The target is a START domain-containing protein from Entamoeba.

Target sequence: MTTSKISPEQLEAMKKKIDEEEQEFFKELAEKGDWNPCKSKDNAKLWYKDDRATGIKKMKINALIPARMQCVIDALLVPENRVSWEVLVDGMKQIEDFGDGYTMHHITTKTVGLVVGRRDFVHFRRIRGPEGIDKKKENQVDARVVIDISAEHPDYPANSKEFTRATTLFCATIFREFKNPDGKYYTSYDTITQSNINGYVPSWLVNTATSSSTLDWYNSLEKCAMKLSKEQEKKEGDKK

Starting minibinder: DDELDAELEDVMEELEEEMGSPEAFKEFLKEVVDLVDENIAAGKSFDEINREALKFLRKELEKLR

The two are predicted to dock like this:
Amino acid sequence: MTTSKISPEQLEAMKKKIDEEEQEFFKELAEKGDWNPCKSKDNAKLWYKDDRATGIKKMKINALIPARMQCVIDALLVPENRVSWEVLVDGMKQIEDFGDGYTMHHITTKTVGLVVGRRDFVHFRRIRGPEGIDKKKENQVDARVVIDISAEHPDYPANSKEFTRATTLFCATIFREFKNPDGKYYTSYDTITQSNINGYVPSWLVNTATSSSTLDWYNSLEKCAMKLSKEQEKKEGDKK
Amino acid sequence: DDELDAELEDVMEELEEEMGSPEAFKEFLKEVVDLVDENIAAGKSFDEINREALKFLRKELEKLR
Repeated sequence: MTTSKISPEQLEAMKKKIDEEEQEFFKELAEKGDWNPCKSKDNAKLWYKDDRATGIKKMKINALIPARMQCVIDALLVPENRVSWEVLVDGMKQIEDFGDGYTMHHITTKTVGLVVGRRDFVHFRRIRGPEGIDKKKENQVDARVVIDISAEHPDYPANSKEFTRATTLFCATIFREFKNPDGKYYTSYDTITQSNINGYVPSWLVNTATSSSTLDWYNSLEKCAMKLSKEQEKKEGDKK
Repeated sequence: DDELDAELEDVMEELEEEMGSPEAFKEFLKEVVDLVDENIAAGKSFDEINREALKFLRKELEKLR
């Protein structure tokens, strides 16, 4: 028996929202005509799409990272790793575990100047795979889909004195691991994100800061993932 | 106002292109954040903040052309 503070009704509603976001995620990944390119590099293409309903740009990254898939995931989702490279996130904590890949998390950010006080997020997350995920190429050896939605938790009420509650409007990622003929592993990282930081911050400034900083954010993730992957390779080699 | 937001985004895109350097643009963006910060601290309305920002951005764009 779990001692969760989340009712069965809330849990089922959140699971339904995860399914809906995942369907939309794969639909949007397949779209070719609605995305506008932005700053990119050889192995990472960045895109944006305007969203009139919110005024907040949706961002897409399509990247191929020379690292093991679990190392990319660990760079993003393991708190000690994430806070080591992330400019804004200063705390992450798992606050519920429902089994079957469903968890809840509390995430906090630093103050930026006078205007952007500390934000927090409460996310309901599902990690699934490799079952039910298509193979894109014969050398695909693993895959995961990670979906996050904004949620409520009674121990983390919105808009406390310390934090302005941010809203994750969309946050979905698919990881695919490939083993190349040379024996090296690569991970495709495909994500679509959209967040409203709320409060008194102009959307045009948020949109500009987001698009100008996303490549740097990605580069920091890539660097962390590659470091973790090289450390894993060294430990595996030392065992023999 | 949607029109003012669109103008602000347009001018920022032009500034980014004219500066040519991602590093130069990020340093400039800090100046824009500081300007918005100061106007919020001064108690200016959202509309006043955006109009002052547009005035500043257009002035800076003219310097580059």

All structures and binding effects described here were predicted by computation, not measured.

## Variant 1: E9P

E9P, in binder helix 1, was predicted to weaken binding. The glutamate had touched target W204 and hydrogen-bonded to target N207, despite lying near the like-charged D50. Proline kept only the W204 contact, while binder D37 gained one with target G113. The lost hydrogen bond and proline's tendency to disrupt helices probably both hurt, and E9 stayed.

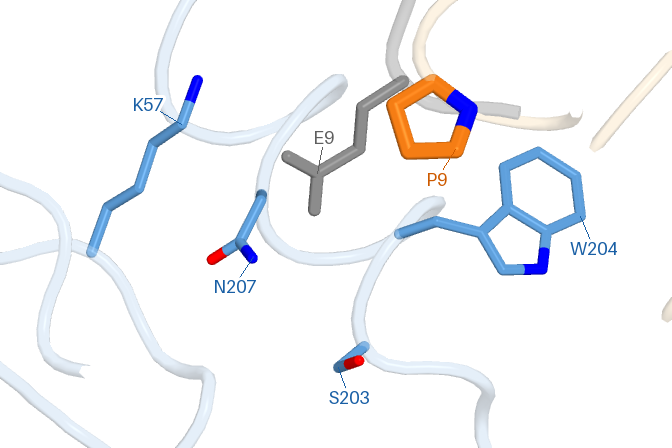
E9P near target K57, S203, W204 and N207, with the old side chain gray, the new one orange and target residues blue. In every panel, a dashed line is a polar contact in that particular model; the text follows the consensus of the predictions, so the two can differ.

## Variant 2: F46M

The calculation favored F46M in helix 3, making this the running best. Methionine preserved the backbone hydrogen bond to target Y200 and the packing against Y200 and P202, and also reached V201. A flexible hydrophobic chain may follow this target loop better than a rigid ring.

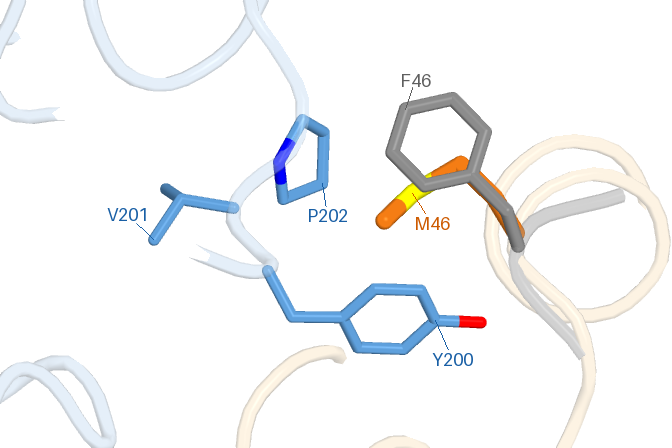
F46M beside target Y200, V201 and P202.

## Variant 3: D5Q

D5Q left predicted binding about the same and was not kept. The helix 1 aspartate only grazed target S203 and W204. Glutamine also brushed target G55 and N207 but made no firm contact.

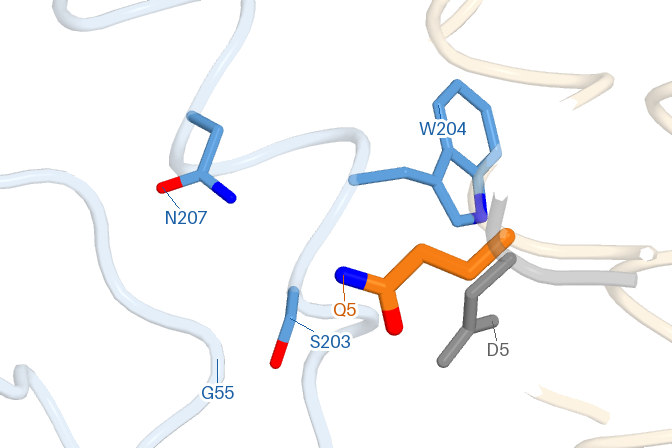
D5Q with target G55, S203, W204 and N207.

## Variant 4: A53S

The calculation was indifferent to A53S in helix 3, so alanine remained. Both small side chains rested against target W204, and the hydroxyl brought no evident benefit.

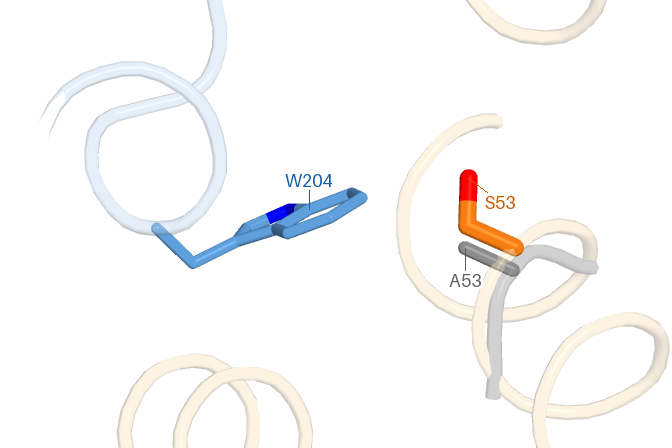
A53S next to target W204.

## Variant 5: M12N

M12N was disfavored by the calculation and dropped. From helix 1, methionine had covered target W204 and T208, whereas asparagine reached only T208. Binder L29 also lost contact with target A209. A short polar amide is probably a poorer partner for the tryptophan ring.

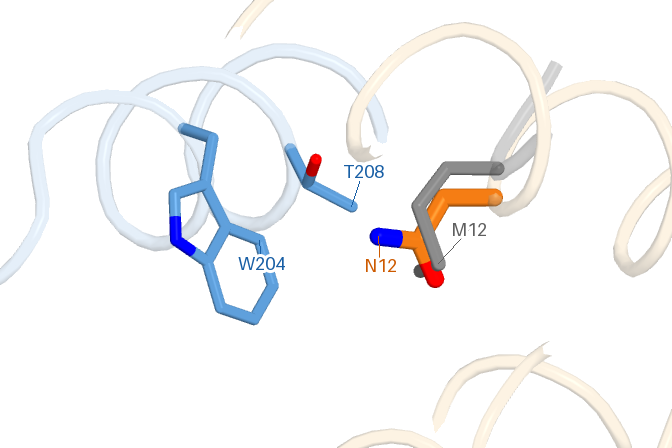
M12N with target W204 and T208.

## Variant 6: D37A

Predicted binding hardly moved with D37A in helix 2, and D37 stayed. Aspartate lay against target L114 and V115, while alanine retained only V115, suggesting that the L114 contact contributed little.

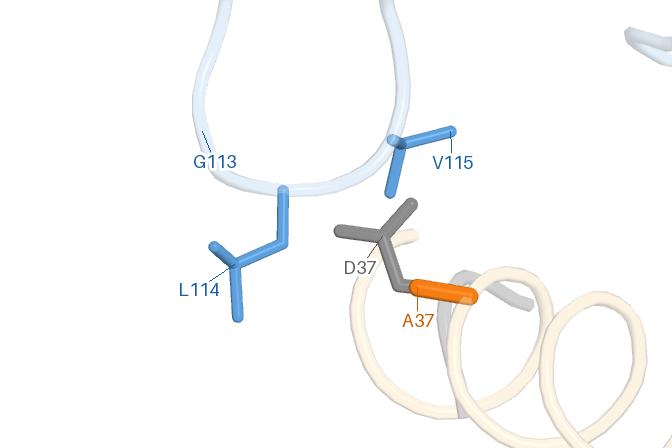
D37A beside target G113, L114 and V115.

## Variant 7: L8F/M12I/E16R

Together, L8F/M12I/E16R were predicted to weaken binding greatly and were discarded. These helix 1 positions had all faced the target: L8 met W204, M12 met W204 and T208, and E16 skimmed K39. The variant could not be placed reliably on the target, so its contacts cannot explain the loss or single out a substitution.

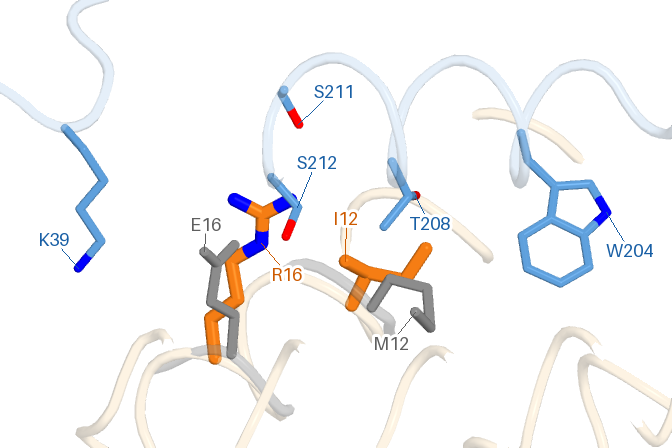
M12I and E16R laid onto the earlier design's pose, with target K39, W204, T208, S211 and S212.

## Variant 8: E9W

E9W was predicted to strengthen binding and joined F46M in the running best. Glutamate had formed a salt bridge with target K57, a hydrogen bond to N207 and a contact with W204, but sat close to the target's acidic D50. Tryptophan instead spread across target Y48, K57, N207, T208 and S211. Binder D5 also settled against target W204 and hydrogen-bonded to its backbone. Broad packing across the target's strand and helix residues, perhaps helped by less charge repulsion, apparently outweighed the lost polar bonds.

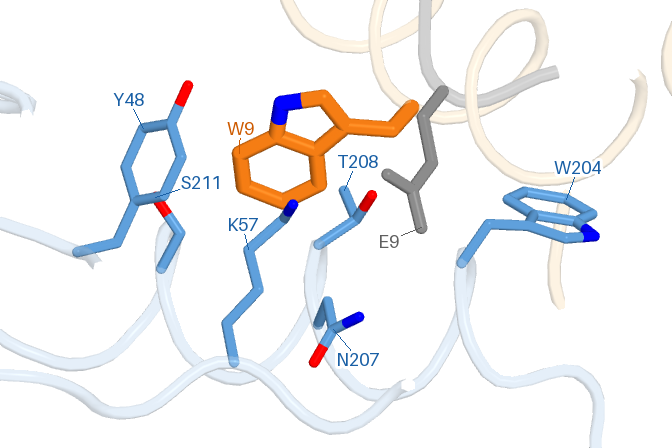
E9W among target Y48, K57, W204, N207, T208 and S211.

## Variant 9: F25Y/K44R/L57I

F25Y/K44R/L57I made no clear difference to predicted binding and was set aside. In helix 2, tyrosine only skimmed target T208 and S212, where phenylalanine had sat snugly. In the binder's loop, arginine lost K44's backbone hydrogen bond to target Y200. Position 57 in helix 3 touched target W204 either way. The contacts do not explain why the loosening carried no net cost.

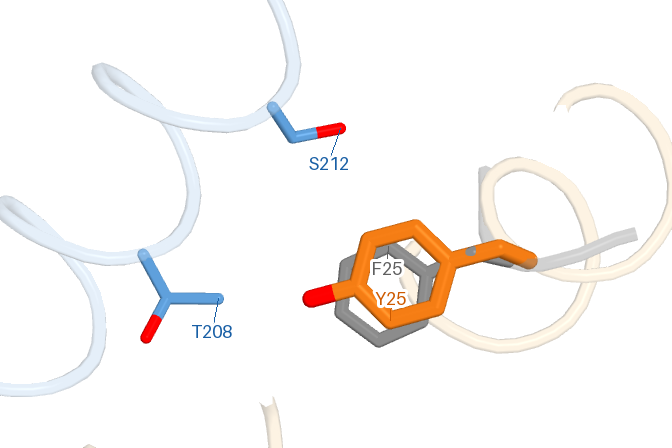
F25Y with target T208 and S212.

## Variant 10: E13Q/V33I/I40T

E13Q/V33I/I40T was favored by the calculation, and all three substitutions entered the running best. In helix 1, E13 had lacked a stable partner, while glutamine lightly touched target C38, K39, T208 and S211. In helix 2, position 33 stayed against target L205, and T40 kept target V115 but gave up Y200. Binder K44 also lost its backbone hydrogen bond to Y200. These contacts offer no obvious reason for the gain, and no substitution can be credited alone.

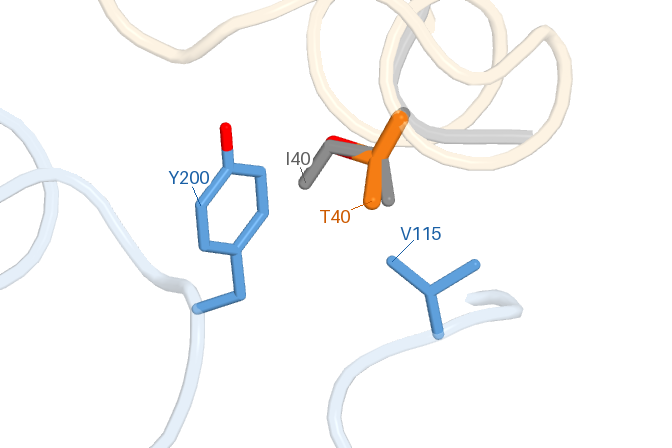
I40T beside target V115 and Y200.

## Variant 11: D37G

D37G came out roughly neutral in the calculation and was not adopted. Aspartate had contacted target G113, L114 and V115, hydrogen-bonding to the L114 backbone, whereas glycine merely grazed V115. Binder T40 also lost V115, and binder D5 gained a hydrogen bond to target S203. As with alanine, the aspartate's contacts seemed dispensable.

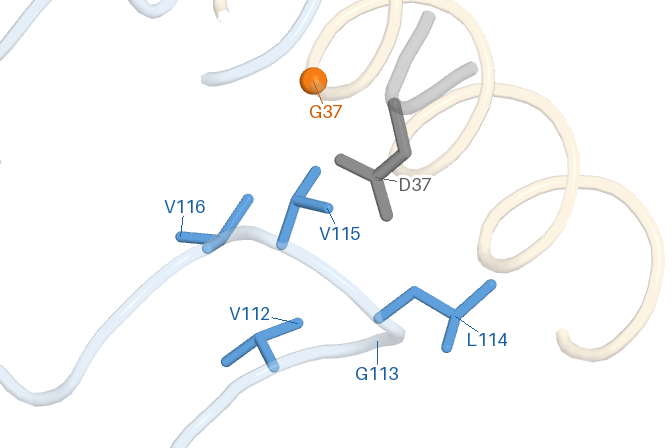
D37G with target residues V112 through V116.

## Variant 12: D5E/L8F/I33V

The calculation disfavored D5E/L8F/I33V, leaving the running best unchanged. E5 kept the hydrogen bond to the backbone of target W204 and added one to S203, but no longer packed against W204. F8 still met target W204, and V33 still met target L205. Binder W9 gained a hydrogen bond to target Y48 but lost T208, and binder M12 lost target W204. Helix 1 may have shifted. L8F had now appeared in two disfavored variants, though never alone.

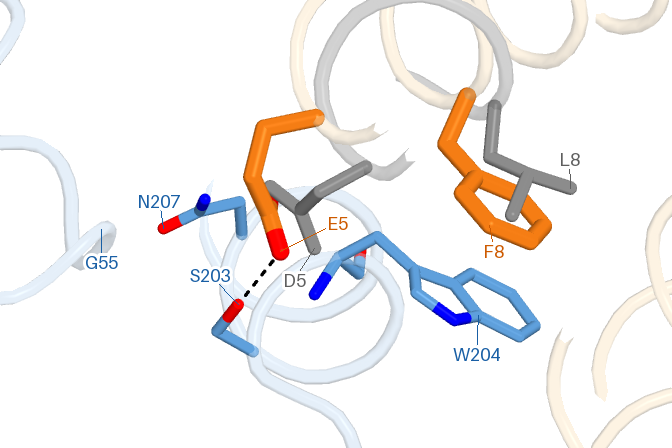
D5E and L8F near target G55, S203, W204 and N207.

## Variant 13: L57I

On its own, L57I had little effect on predicted binding, and leucine stayed. Isoleucine sat more firmly against target W204, but tighter contact from this part of helix 3 apparently added little.

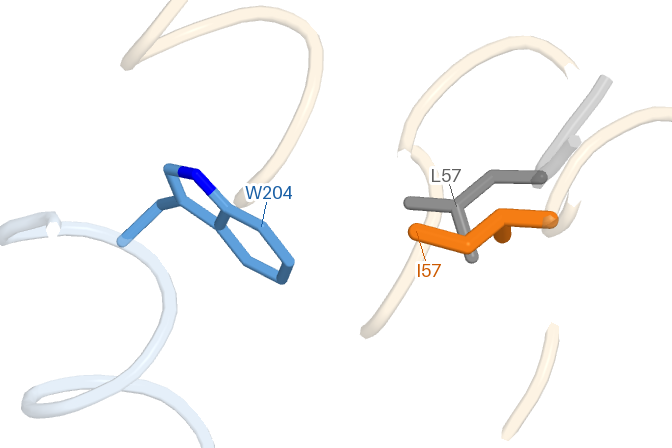
L57I next to target W204.

## Variant 14: K26H

K26H in helix 2 was neither favored nor disfavored by the calculation and was not kept. Histidine traded lysine's salt bridge with target D216 for a hydrogen bond to the backbone of target S212, while binder T40 lost target V115. One polar interaction may have offset the other.

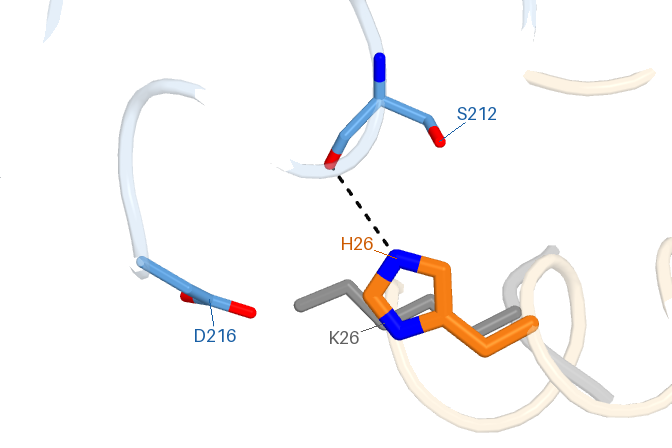
K26H with target S212 and D216.

## Variant 15: K26R

With K26R, predicted binding was again about level, so lysine remained. Arginine preserved both the positive charge and the salt bridge to target D216, which fits an even exchange.

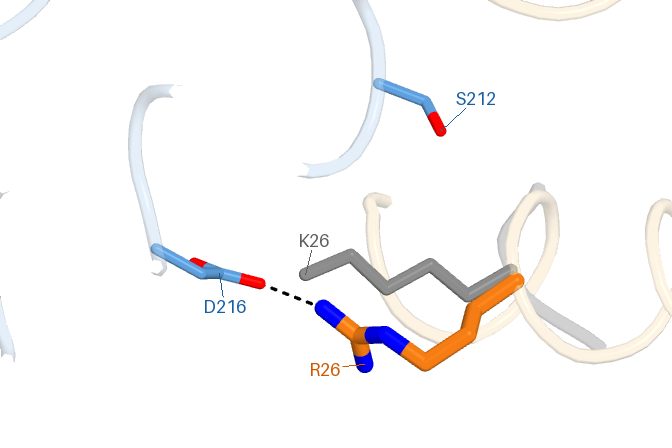
K26R with target S212 and D216.

## Variant 16: W9L

W9L was strongly disfavored by the calculation, and tryptophan stayed. Leucine touched only target W204, abandoning Y48, K57, N207, T208 and S211. Binder D5 also lost its packing and hydrogen bond with W204. Hydrophobicity alone seems insufficient here, as leucine offers neither tryptophan's reach nor glutamate's polar bonds.

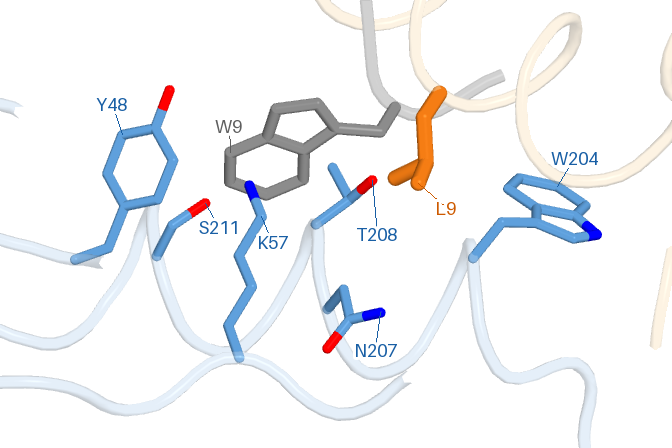
W9L among target Y48, K57, W204, N207, T208 and S211.

## The overall best and its lessons

Variant 10, carrying E9W/E13Q/V33I/I40T/F46M, was the overall best and was strongly favored over the start by the calculation.

Final sequence: DDELDAELWDVMQELEEEMGSPEAFKEFLKEVIDLVDENTAAGKSMDEINREALKFLRKELEKLR

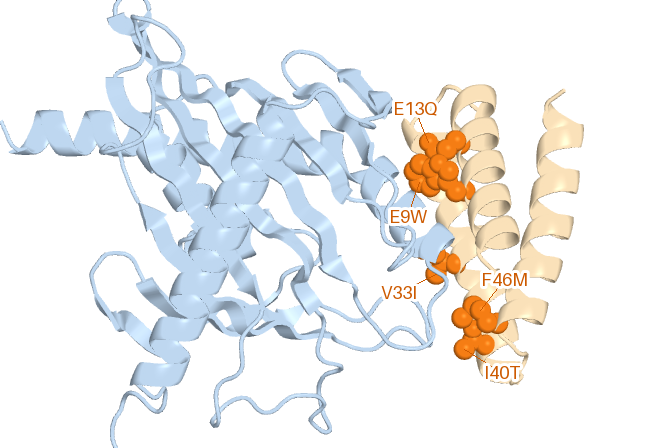
The final complex, with the target pale blue, the binder pale orange and side chains that differ from the start as orange spheres.

The predictions favor a largely hydrophobic face around target W204 and L205, built from binder L8, M12, V32, I33, V36 and A53, with hydrogen bonds from binder D5 and N50. Binder F25 and L29 extend that face along the target helix.

The clearest preferences on the binder are tryptophan at 9 to span target Y48 through S211, a long nonpolar side chain at 12, and methionine over phenylalanine at 46 against the target's Y200–P202 loop. Binder Q13, I33 and T40 are supported only as a set. The calculation tolerated glutamine at 5, histidine or arginine at 26, alanine or glycine at 37, serine at 53 and isoleucine at 57.

The predictions argue against proline or leucine at 9, asparagine at 12, and both combinations containing L8F. Every disfavored variant altered helix 1, so that face of the binder calls for the most care.